The target is a bacterial helix-turn-helix transcriptional regulator.

Target sequence: MTKESGVKFLTIAELARRWRVSKSWVDKAKALHPETLPKYIKIGRLIRFPLDEVIKHEQQSLNWVEGE

Starting nanobody, numbered sequentially along the chain: EVQLLESGGGLVQAGDSLRLSCAASGRTFLLYNTGWFRQAPGKEREFVAAINVIVGVTYYADSVKGRFTISRDNAKNTVYLQMNSLKPEDTAIYYCAARDWTSRGSIRRPEGYEYWGQGTQVTVSS

A model of the two together, with the target as the first chain:
Amino acid sequence: MTKESGVKFLTIAELARRWRVSKSWVDKAKALHPETLPKYIKIGRLIRFPLDEVIKHEQQSLNWVEGE
Amino acid sequence: EVQLLESGGGLVQAGDSLRLSCAASGRTFLLYNTGWFRQAPGKEREFVAAINVIVGVTYYADSVKGRFTISRDNAKNTVYLQMNSLKPEDTAIYYCAARDWTSRGSIRRPEGYEYWGQGTQVTVSS
Repeated sequence: MTKESGVKFLTIAELARRWRVSKSWVDKAKALHPETLPKYIKIGRLIRFPLDEVIKHEQQSLNWVEGE
Repeated sequence: EVQLLESGGGLVQAGDSLRLSCAASGRTFLLYNTGWFRQAPGKEREFVAAINVIVGVTYYADSVKGRFTISRDNAKNTVYLQMNSLKPEDTAIYYCAARDWTSRGSIRRPEGYEYWGQGTQVTVSS
């Protein structure tokens, strides 16, 4: 992970590695259930996940399963 | 839908180790948080351990902390429960269970889990 200019983005492949899933899993989720992925942006045809959004999504996943 | 199959149970001596496996088939296992529960004769099903599928954070019942370790192998769609320093009190049928990764509510409660395996018997003799 790098810090530069204050904003870091992950590719689909990098997100897959981070979550220890296949790239195909992420592609399938994007196509079928995009609401389950961190917010992302398109730069042309490229998909990019802001790291801040990835971390927020991960924290939310943990908040969903923590006790009441 | 997801089907879960536990394996690795058996009869062992106090102090021994066992590793249980929970193999998932059907939809991708990676869409579900996995928990292990156990039920001894005459008792209610109790929480043992769970793992969050996205981040991999683990949760344990106090009675097993330091002795049991839950882990996952995403390539095999399998979750493991490594049980060390087994005691007669650990004797039970062990169940794995799955809940949607976006489901809300405590991961420790069996009511939140949609899919359950058939169970595997673990017997620890003194």

Every structure here, and every gain, loss or lack of change in binding, is a computational estimate rather than a measurement.

## Round 1: position 104

Does swapping R to Y at position 104, in the binder's CDR3 loop, strengthen its hold on the target? No, predicted binding gets weaker.

R104 rests against target W64, and with tyrosine there the binder cannot be placed with confidence. Arginine's flat, positive tip often pairs well with a tryptophan ring, which may be what tyrosine fails to replace. The starting design remains the current lead.

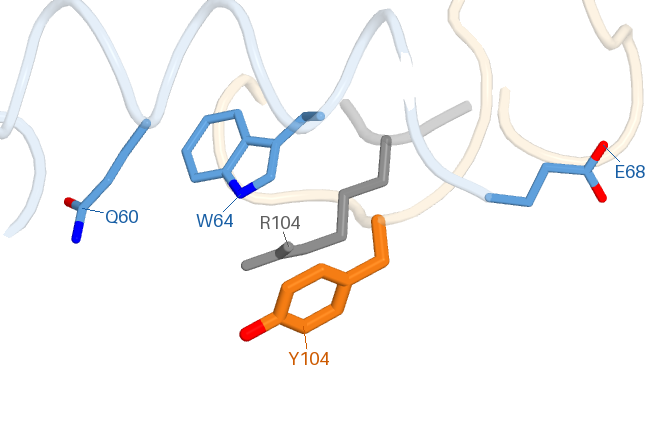
R to Y at position 104 near target Q60, W64 and E68, with the old side chain gray, the new one orange and target residues blue. Only one of the repeated predictions is pictured each time, with dashes for its possible hydrogen bonds; the discussion ignores those that don't recur across predictions.

## Round 2: positions 31 and 54

Good or bad for binding: L to F at position 31 in CDR1, with I to S at position 54 in CDR2? Bad, by prediction.

Binder L31 lies against target W25, and binder I54 against target W19. The variant has no reliable fit and is dropped. Phenylalanine may crowd one tryptophan, or small, polar serine may leave the other uncovered.

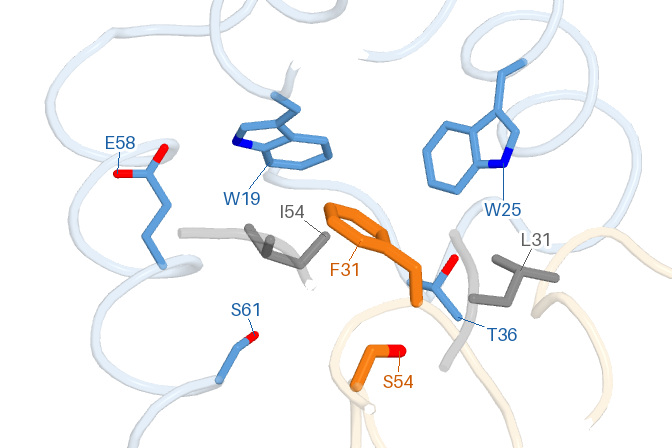
L to F at position 31 and I to S at position 54, near target W19 and W25.

## Round 3: position 104

Would R to E at position 104 likely compromise the binder's hold? Yes, it is expected to, and arginine stays.

The contact with target W64 gives way to an uncertain placement. Since neutral tyrosine and negative glutamate both fall short, arginine's charge or reach may matter here.

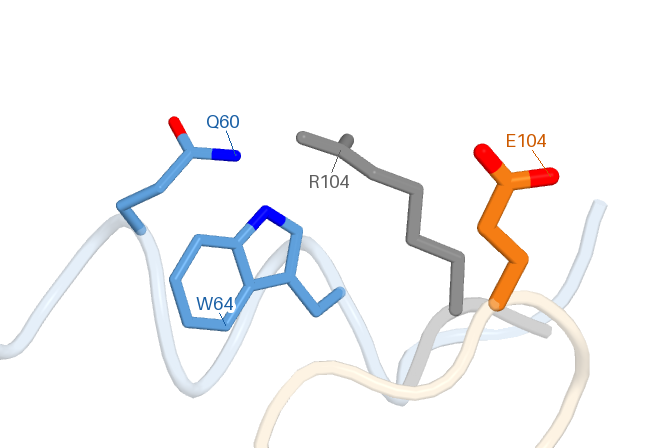
R to E at position 104, overlaid on the earlier pose beside target Q60 and W64.

## Round 4: positions 54 and 114

Would I to L at position 54, with E to K at position 114 in CDR3, hurt how this binder sticks? No, the pair is predicted to help, and both swaps enter the current lead.

L54 keeps the hydrophobic contact with target W19, while neither residue at 114 touches the target steadily. The binder shifts, however: its R27 gains a hydrogen bond to target H33, and its F29 settles against target W25 and K28. Binder T28 and L30 leave target W25, and binder W101 leaves target H57. Leucine's different branching might encourage this seating, but the round cannot separate the swaps.

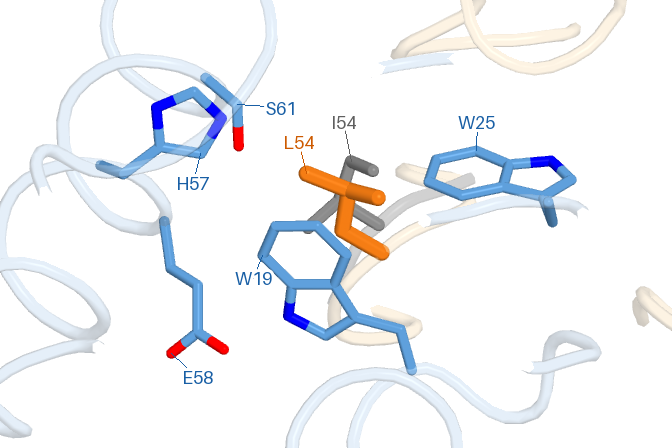
I to L at position 54, with target W19, W25, H57, E58 and S61.

## Round 5: position 29

Does F to I at position 29, in CDR1, strengthen the binder's grip? No, computed binding gets far weaker.

F29 nestles among target W25, K28, A29, L32 and H33. With isoleucine, no convincing complex emerges, suggesting that a smaller, branched side chain cannot cover this patch as a broad ring does. Phenylalanine stays.

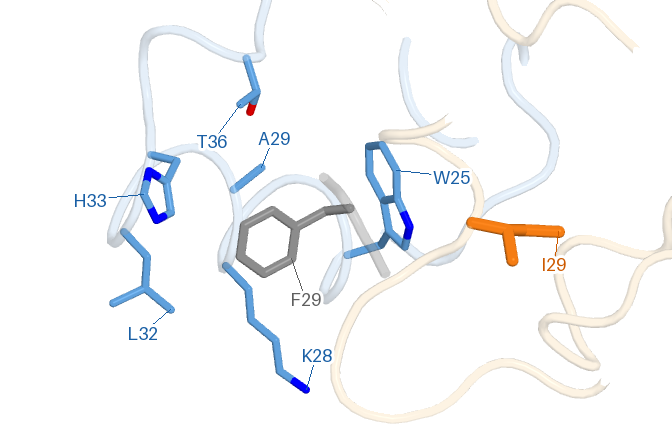
F to I at position 29, overlaid on the earlier pose among target W25, K28, A29, L32 and H33.

## Round 6: positions 52 and 106

Good or bad for binding: N to L at position 52 in CDR2, with S to E at position 106 in CDR3? Very bad in the prediction, so neither is kept.

Binder N52 hydrogen-bonds to the backbone and side chain of target S61 and leans on target L62. Binder S106 only grazes target W64, V65 and E66. The variant's placement is uncertain. Leucine's side chain cannot form hydrogen bonds, a plausible cause, though the added charge may contribute.

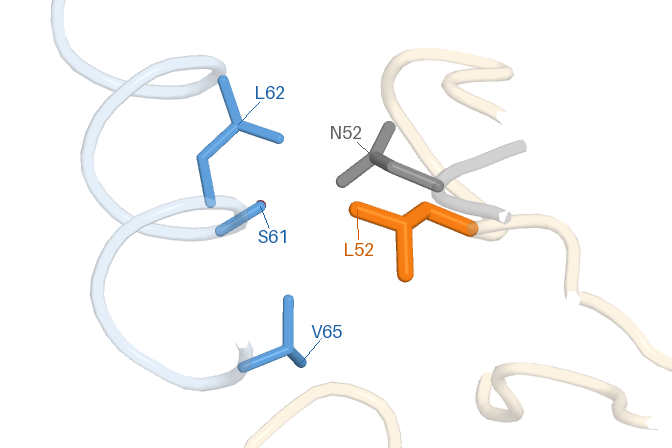
N to L at position 52, with target S61, L62 and V65.

## Round 7: positions 29 and 103

Would F to L at position 29, with S to D at position 103 in CDR3, likely compromise the hold? Yes, the predicted loss is large, and the current lead stands.

No trustworthy pose results. Binder S103 merely brushes target W64, so removing the ring from the patch around target W25 is the likelier cause, as round 5 suggests. Aspartate may share the blame.

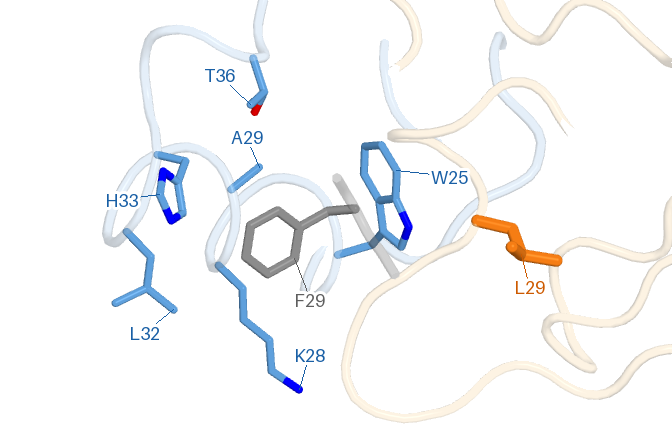
F to L at position 29, overlaid on the earlier pose among target W25, K28, A29, L32 and H33.

## Round 8: positions 32 and 54

Would Y to K at position 32 in CDR1, with L to I at position 54, hurt binding? No, the prediction shows no real effect.

Binder Y32 hydrogen-bonds to target H57 and the backbone of target T36, and touches target S61. Lysine keeps only the S61 contact, while I54 still meets target W19. Binder W101 trades target E35 for H57 and S61. Gains and losses may cancel, and the current lead is unchanged.

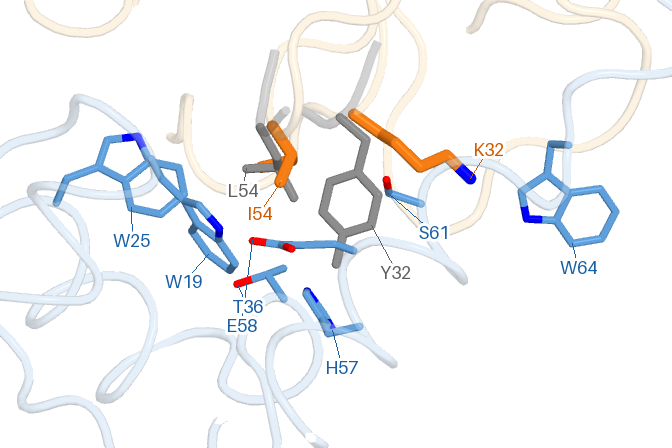
Y to K at position 32 and L to I at position 54, with target W19, T36, H57 and S61.

## Round 9: positions 28 and 104

Does T to R at position 28 in CDR1, with R to T at position 104, strengthen the hold? No, modelled binding weakens, and both are discarded.

Either residue at binder position 28 just skims target W25. Binder R104 now only grazes target W64, and threonine makes no lasting contact. Such small differences do not explain the decline.

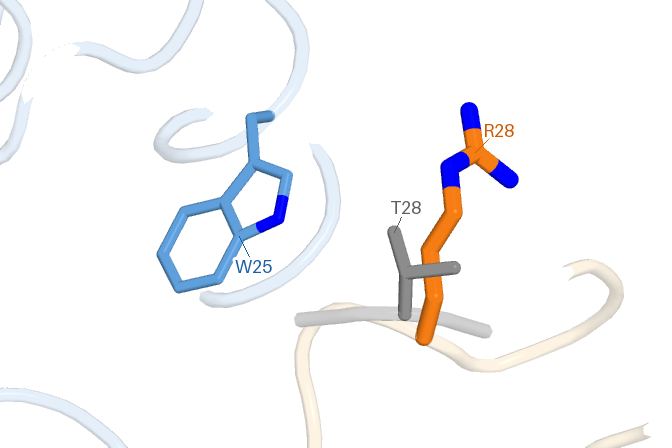
T to R at position 28, beside target W25.

## Round 10: position 101

Good or bad for binding: W to K at position 101, in CDR3? Neither, as computed.

Tryptophan lies against target H33, E35 and T36. Lysine instead hydrogen-bonds to the backbone of target E35 and rests on target W64. The new contacts apparently compensate for the old, but with nothing gained, the current lead keeps W101.

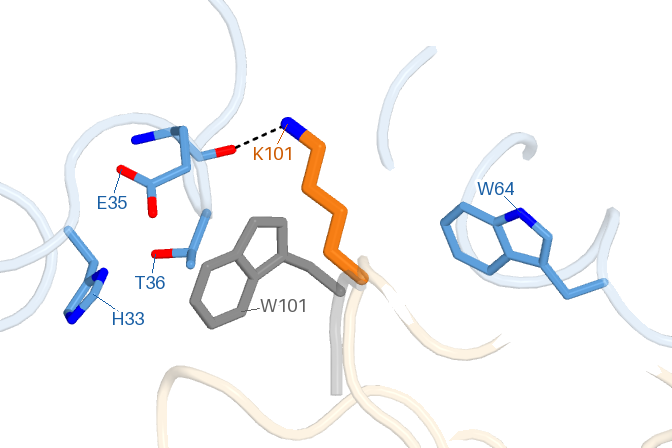
W to K at position 101, with target H33, E35, T36 and W64.

## Round 11: positions 54 and 59

Would L to K at position 54, with Y to F at position 59, both in CDR2, likely compromise the grip? Yes, a severe loss is predicted, and neither carries forward.

Binder L54 contacts target W19, and binder Y59 contacts target V65. The variant cannot be positioned reliably. Putting a charge into a hydrophobic contact is probably costly, although tyrosine's missing hydroxyl could also matter.

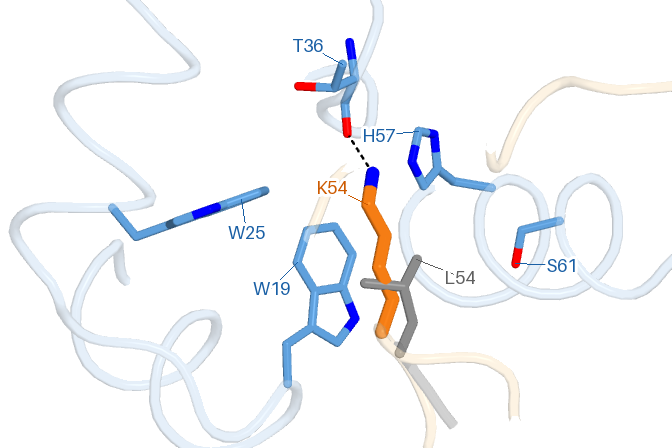
L to K at position 54, with target W19, W25, T36, H57 and S61.

## Round 12: positions 29 and 32

Would F to I at position 29, with Y to E at position 32, hurt how the binder sticks? Yes, it is predicted to hurt badly.

The swaps remove the ring beside target W25 and the tyrosine bonded to target T36 and H57, leaving no dependable pose. Isoleucine was already very damaging alone, so little can be learned about glutamate. The current lead stands.

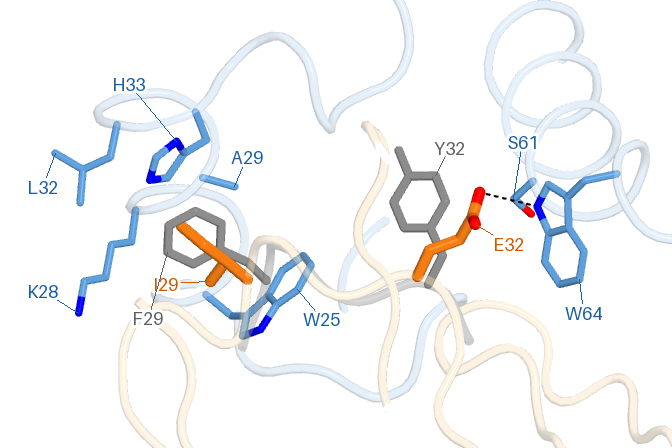
F to I at position 29 and Y to E at position 32, with target W25, K28, L32, H33 and S61.

## Round 13: positions 27 and 108

Does R to I at position 27 in CDR1, with R to M at position 108 in CDR3, strengthen binding? No, it is expected to weaken sharply, and the pair is dropped.

Binder R27 hydrogen-bonds to target H33, whereas binder R108 has no regular partner on the target. The variant's fit is unresolved. Losing that bond or losing positive charge could be responsible.

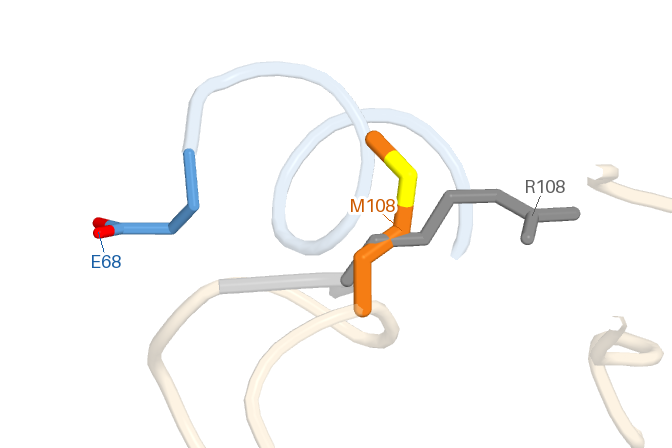
R to M at position 108, with target E68.

## Round 14: position 32

Good or bad for binding: Y to K at position 32 alone? Good, by prediction, and K32 joins the current lead.

Lysine gives up tyrosine's hydrogen bonds to target T36 and H57 but stays against target S61. Binder W101 again leaves target E35 and gains H57 and S61, perhaps using room the ring vacates. Binder Y59 loses target V65. This variant differs from round 8 only at position 54, suggesting that isoleucine there offset lysine's benefit.

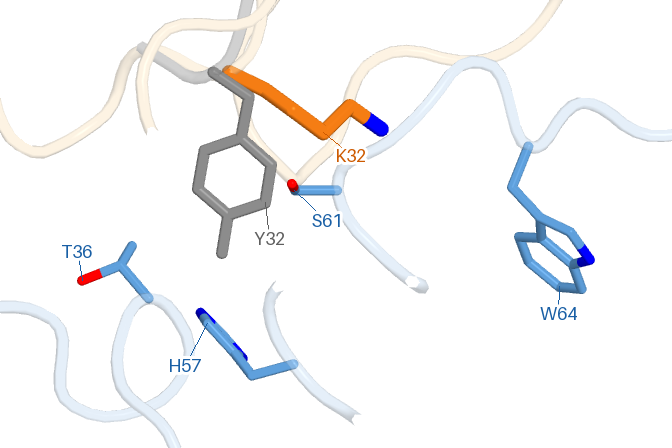
Y to K at position 32, with target T36, H57, S61 and W64.

## Round 15: positions 52 and 54

Would N to R at position 52, with L to V at position 54, likely compromise the hold? Yes, the computed hold is far weaker, so neither stays.

No clear binding arrangement emerges. Arginine may be too long to copy asparagine's hydrogen bonds to target S61, and valine may be too short to cover target W19.

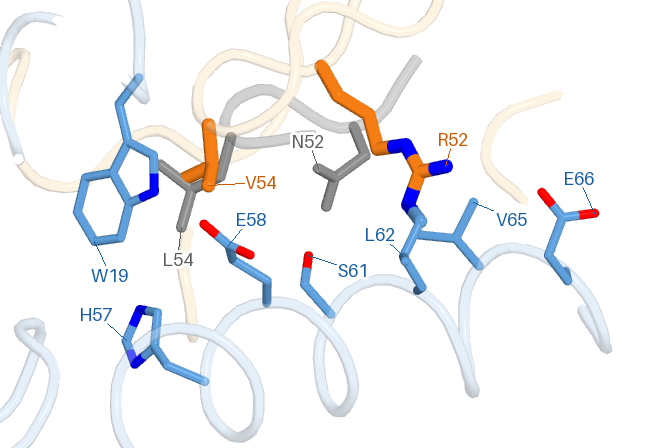
N to R at position 52 and L to V at position 54, with target W19, S61 and L62.

## Round 16: positions 27 and 33

Would R to Y at position 27, with N to D at position 33, both in CDR1, hurt binding? No, they are predicted to help, and the current lead takes both.

By now binder R27 only brushes target L32 and H33, whereas tyrosine settles against L32, a natural hydrophobic partner for a ring. Binder position 33 grazes target S61 before and after. Elsewhere, binder K32 gains a hydrogen bond to the backbone of target N63, and binder Y59 meets target W64. Neither swap can be credited alone.

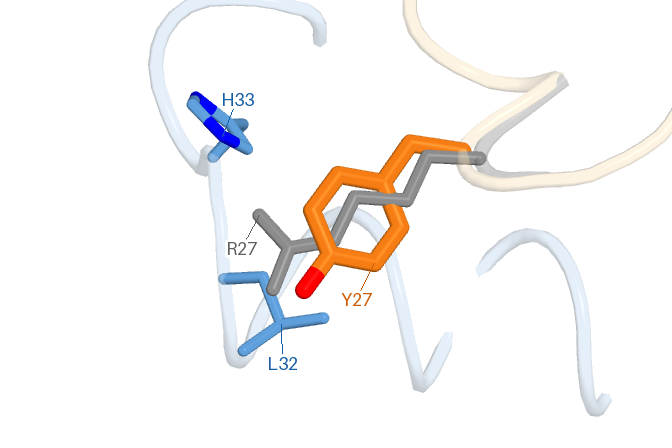
R to Y at position 27, beside target L32 and H33.

## Round 17: positions 54 and 110

Does L to I at position 54, with P to A at position 110 in CDR3, strengthen the grip? No, predicted binding falls, and the current lead is kept.

I54 touches target S61 as well as W19, but binder Y59 loses target W64. Position 110 makes no steady contact either way. The result fits a preference for leucine at 54, though removing proline might also loosen CDR3.

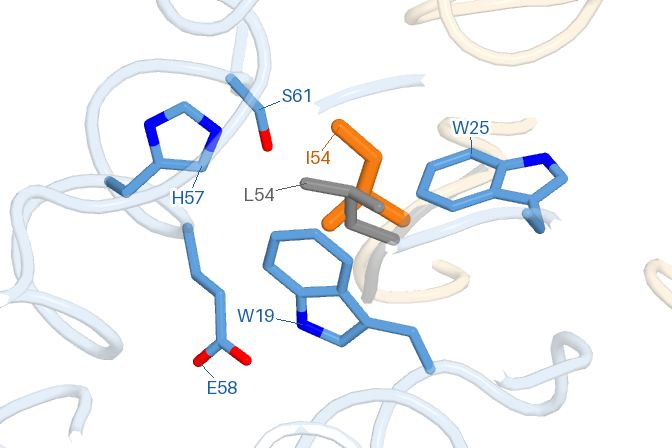
L to I at position 54, with target W19, W25, H57, E58 and S61.

## Round 18: positions 52 and 59

Good or bad for binding: N to M at position 52, with Y to T at position 59? Very bad, as modelled, and both are rejected.

The variant lacks a credible pose. Methionine cannot reproduce asparagine's hydrogen bonds to target S61, and threonine has no ring to lay against target W64. Either loss could explain the result.

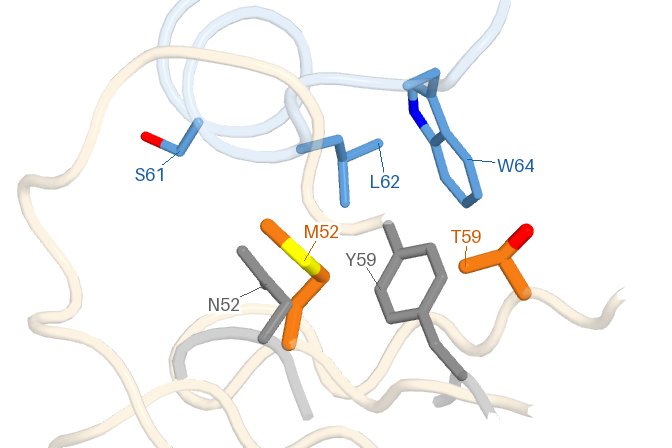
N to M at position 52 and Y to T at position 59, with target S61, L62 and W64.

## Round 19: position 32

Would K to E at position 32 likely compromise the binder's hold? Yes, the predicted damage is large, and lysine stays.

Binder K32 lies along target S61 and donates a hydrogen bond to the backbone of target N63. Glutamate leaves the placement in doubt. It is shorter, negative and unable to donate that bond, and it might also repel the binder's neighboring D33.

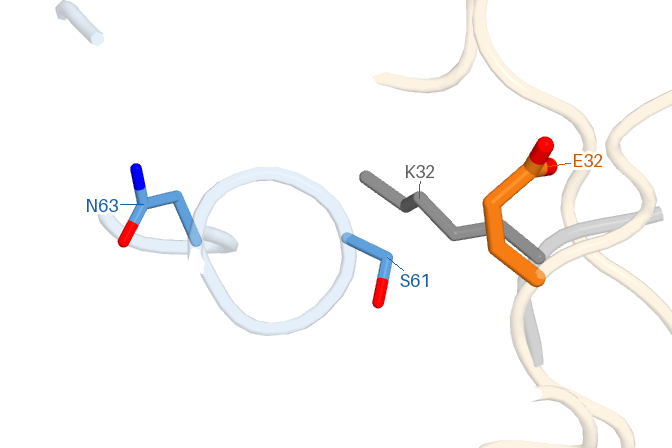
K to E at position 32, overlaid on the earlier pose beside target S61 and N63.

## What the predictions favor

The best design comes from round 16 and is predicted to bind far better than the start, with a confidently modelled interface. It carries R to Y at position 27, Y to K at position 32, N to D at position 33, I to L at position 54 and E to K at position 114.

Final sequence: EVQLLESGGGLVQAGDSLRLSCAASGYTFLLKDTGWFRQAPGKEREFVAAINVLVGVTYYADSVKGRFTISRDNAKNTVYLQMNSLKPEDTAIYYCAARDWTSRGSIRRPEGYKYWGQGTQVTVSS

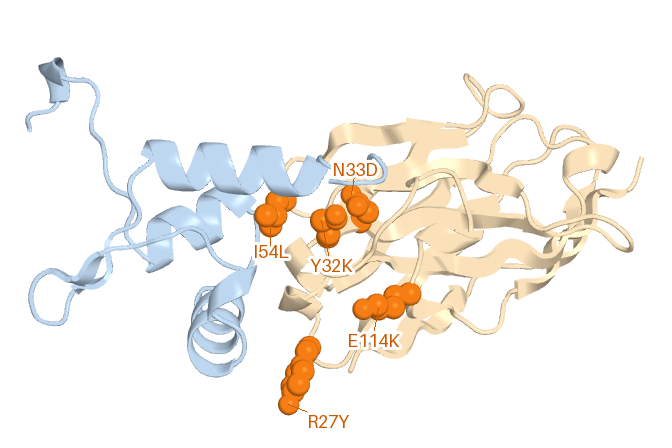
The final complex, with the target pale blue, the binder pale orange and side chains that differ from the start as orange spheres.

In CDR1, the predictions favor an aromatic F29 against the target patch around W25 and L32. They also favor a long, positive K32 reaching target S61 and N63. Binder Y27 adds a ring against target L32, though its benefit is seen only together with binder D33.

In CDR2, they favor a compact, hydrogen-bonding N52 at target S61, a hydrophobic L54 on target W19 and an aromatic Y59 on target W64. Most of this evidence comes from paired swaps.

In CDR3, W101 covers target T36, H57, Q60 and S61, although lysine was tolerated there in an earlier lead. Binder I107 on target W64 is untested, as are the framework hydrogen bonds from binder N74 and A75 to the target backbone at W19 and R20.

On the binder, the predictions argue against removing the ring at 29, placing glutamate at 32, replacing N52 with larger or hydrophobic residues, and making 54 smaller or charged. Keeping R104 also looks safer, even though its contacts do not fully explain why.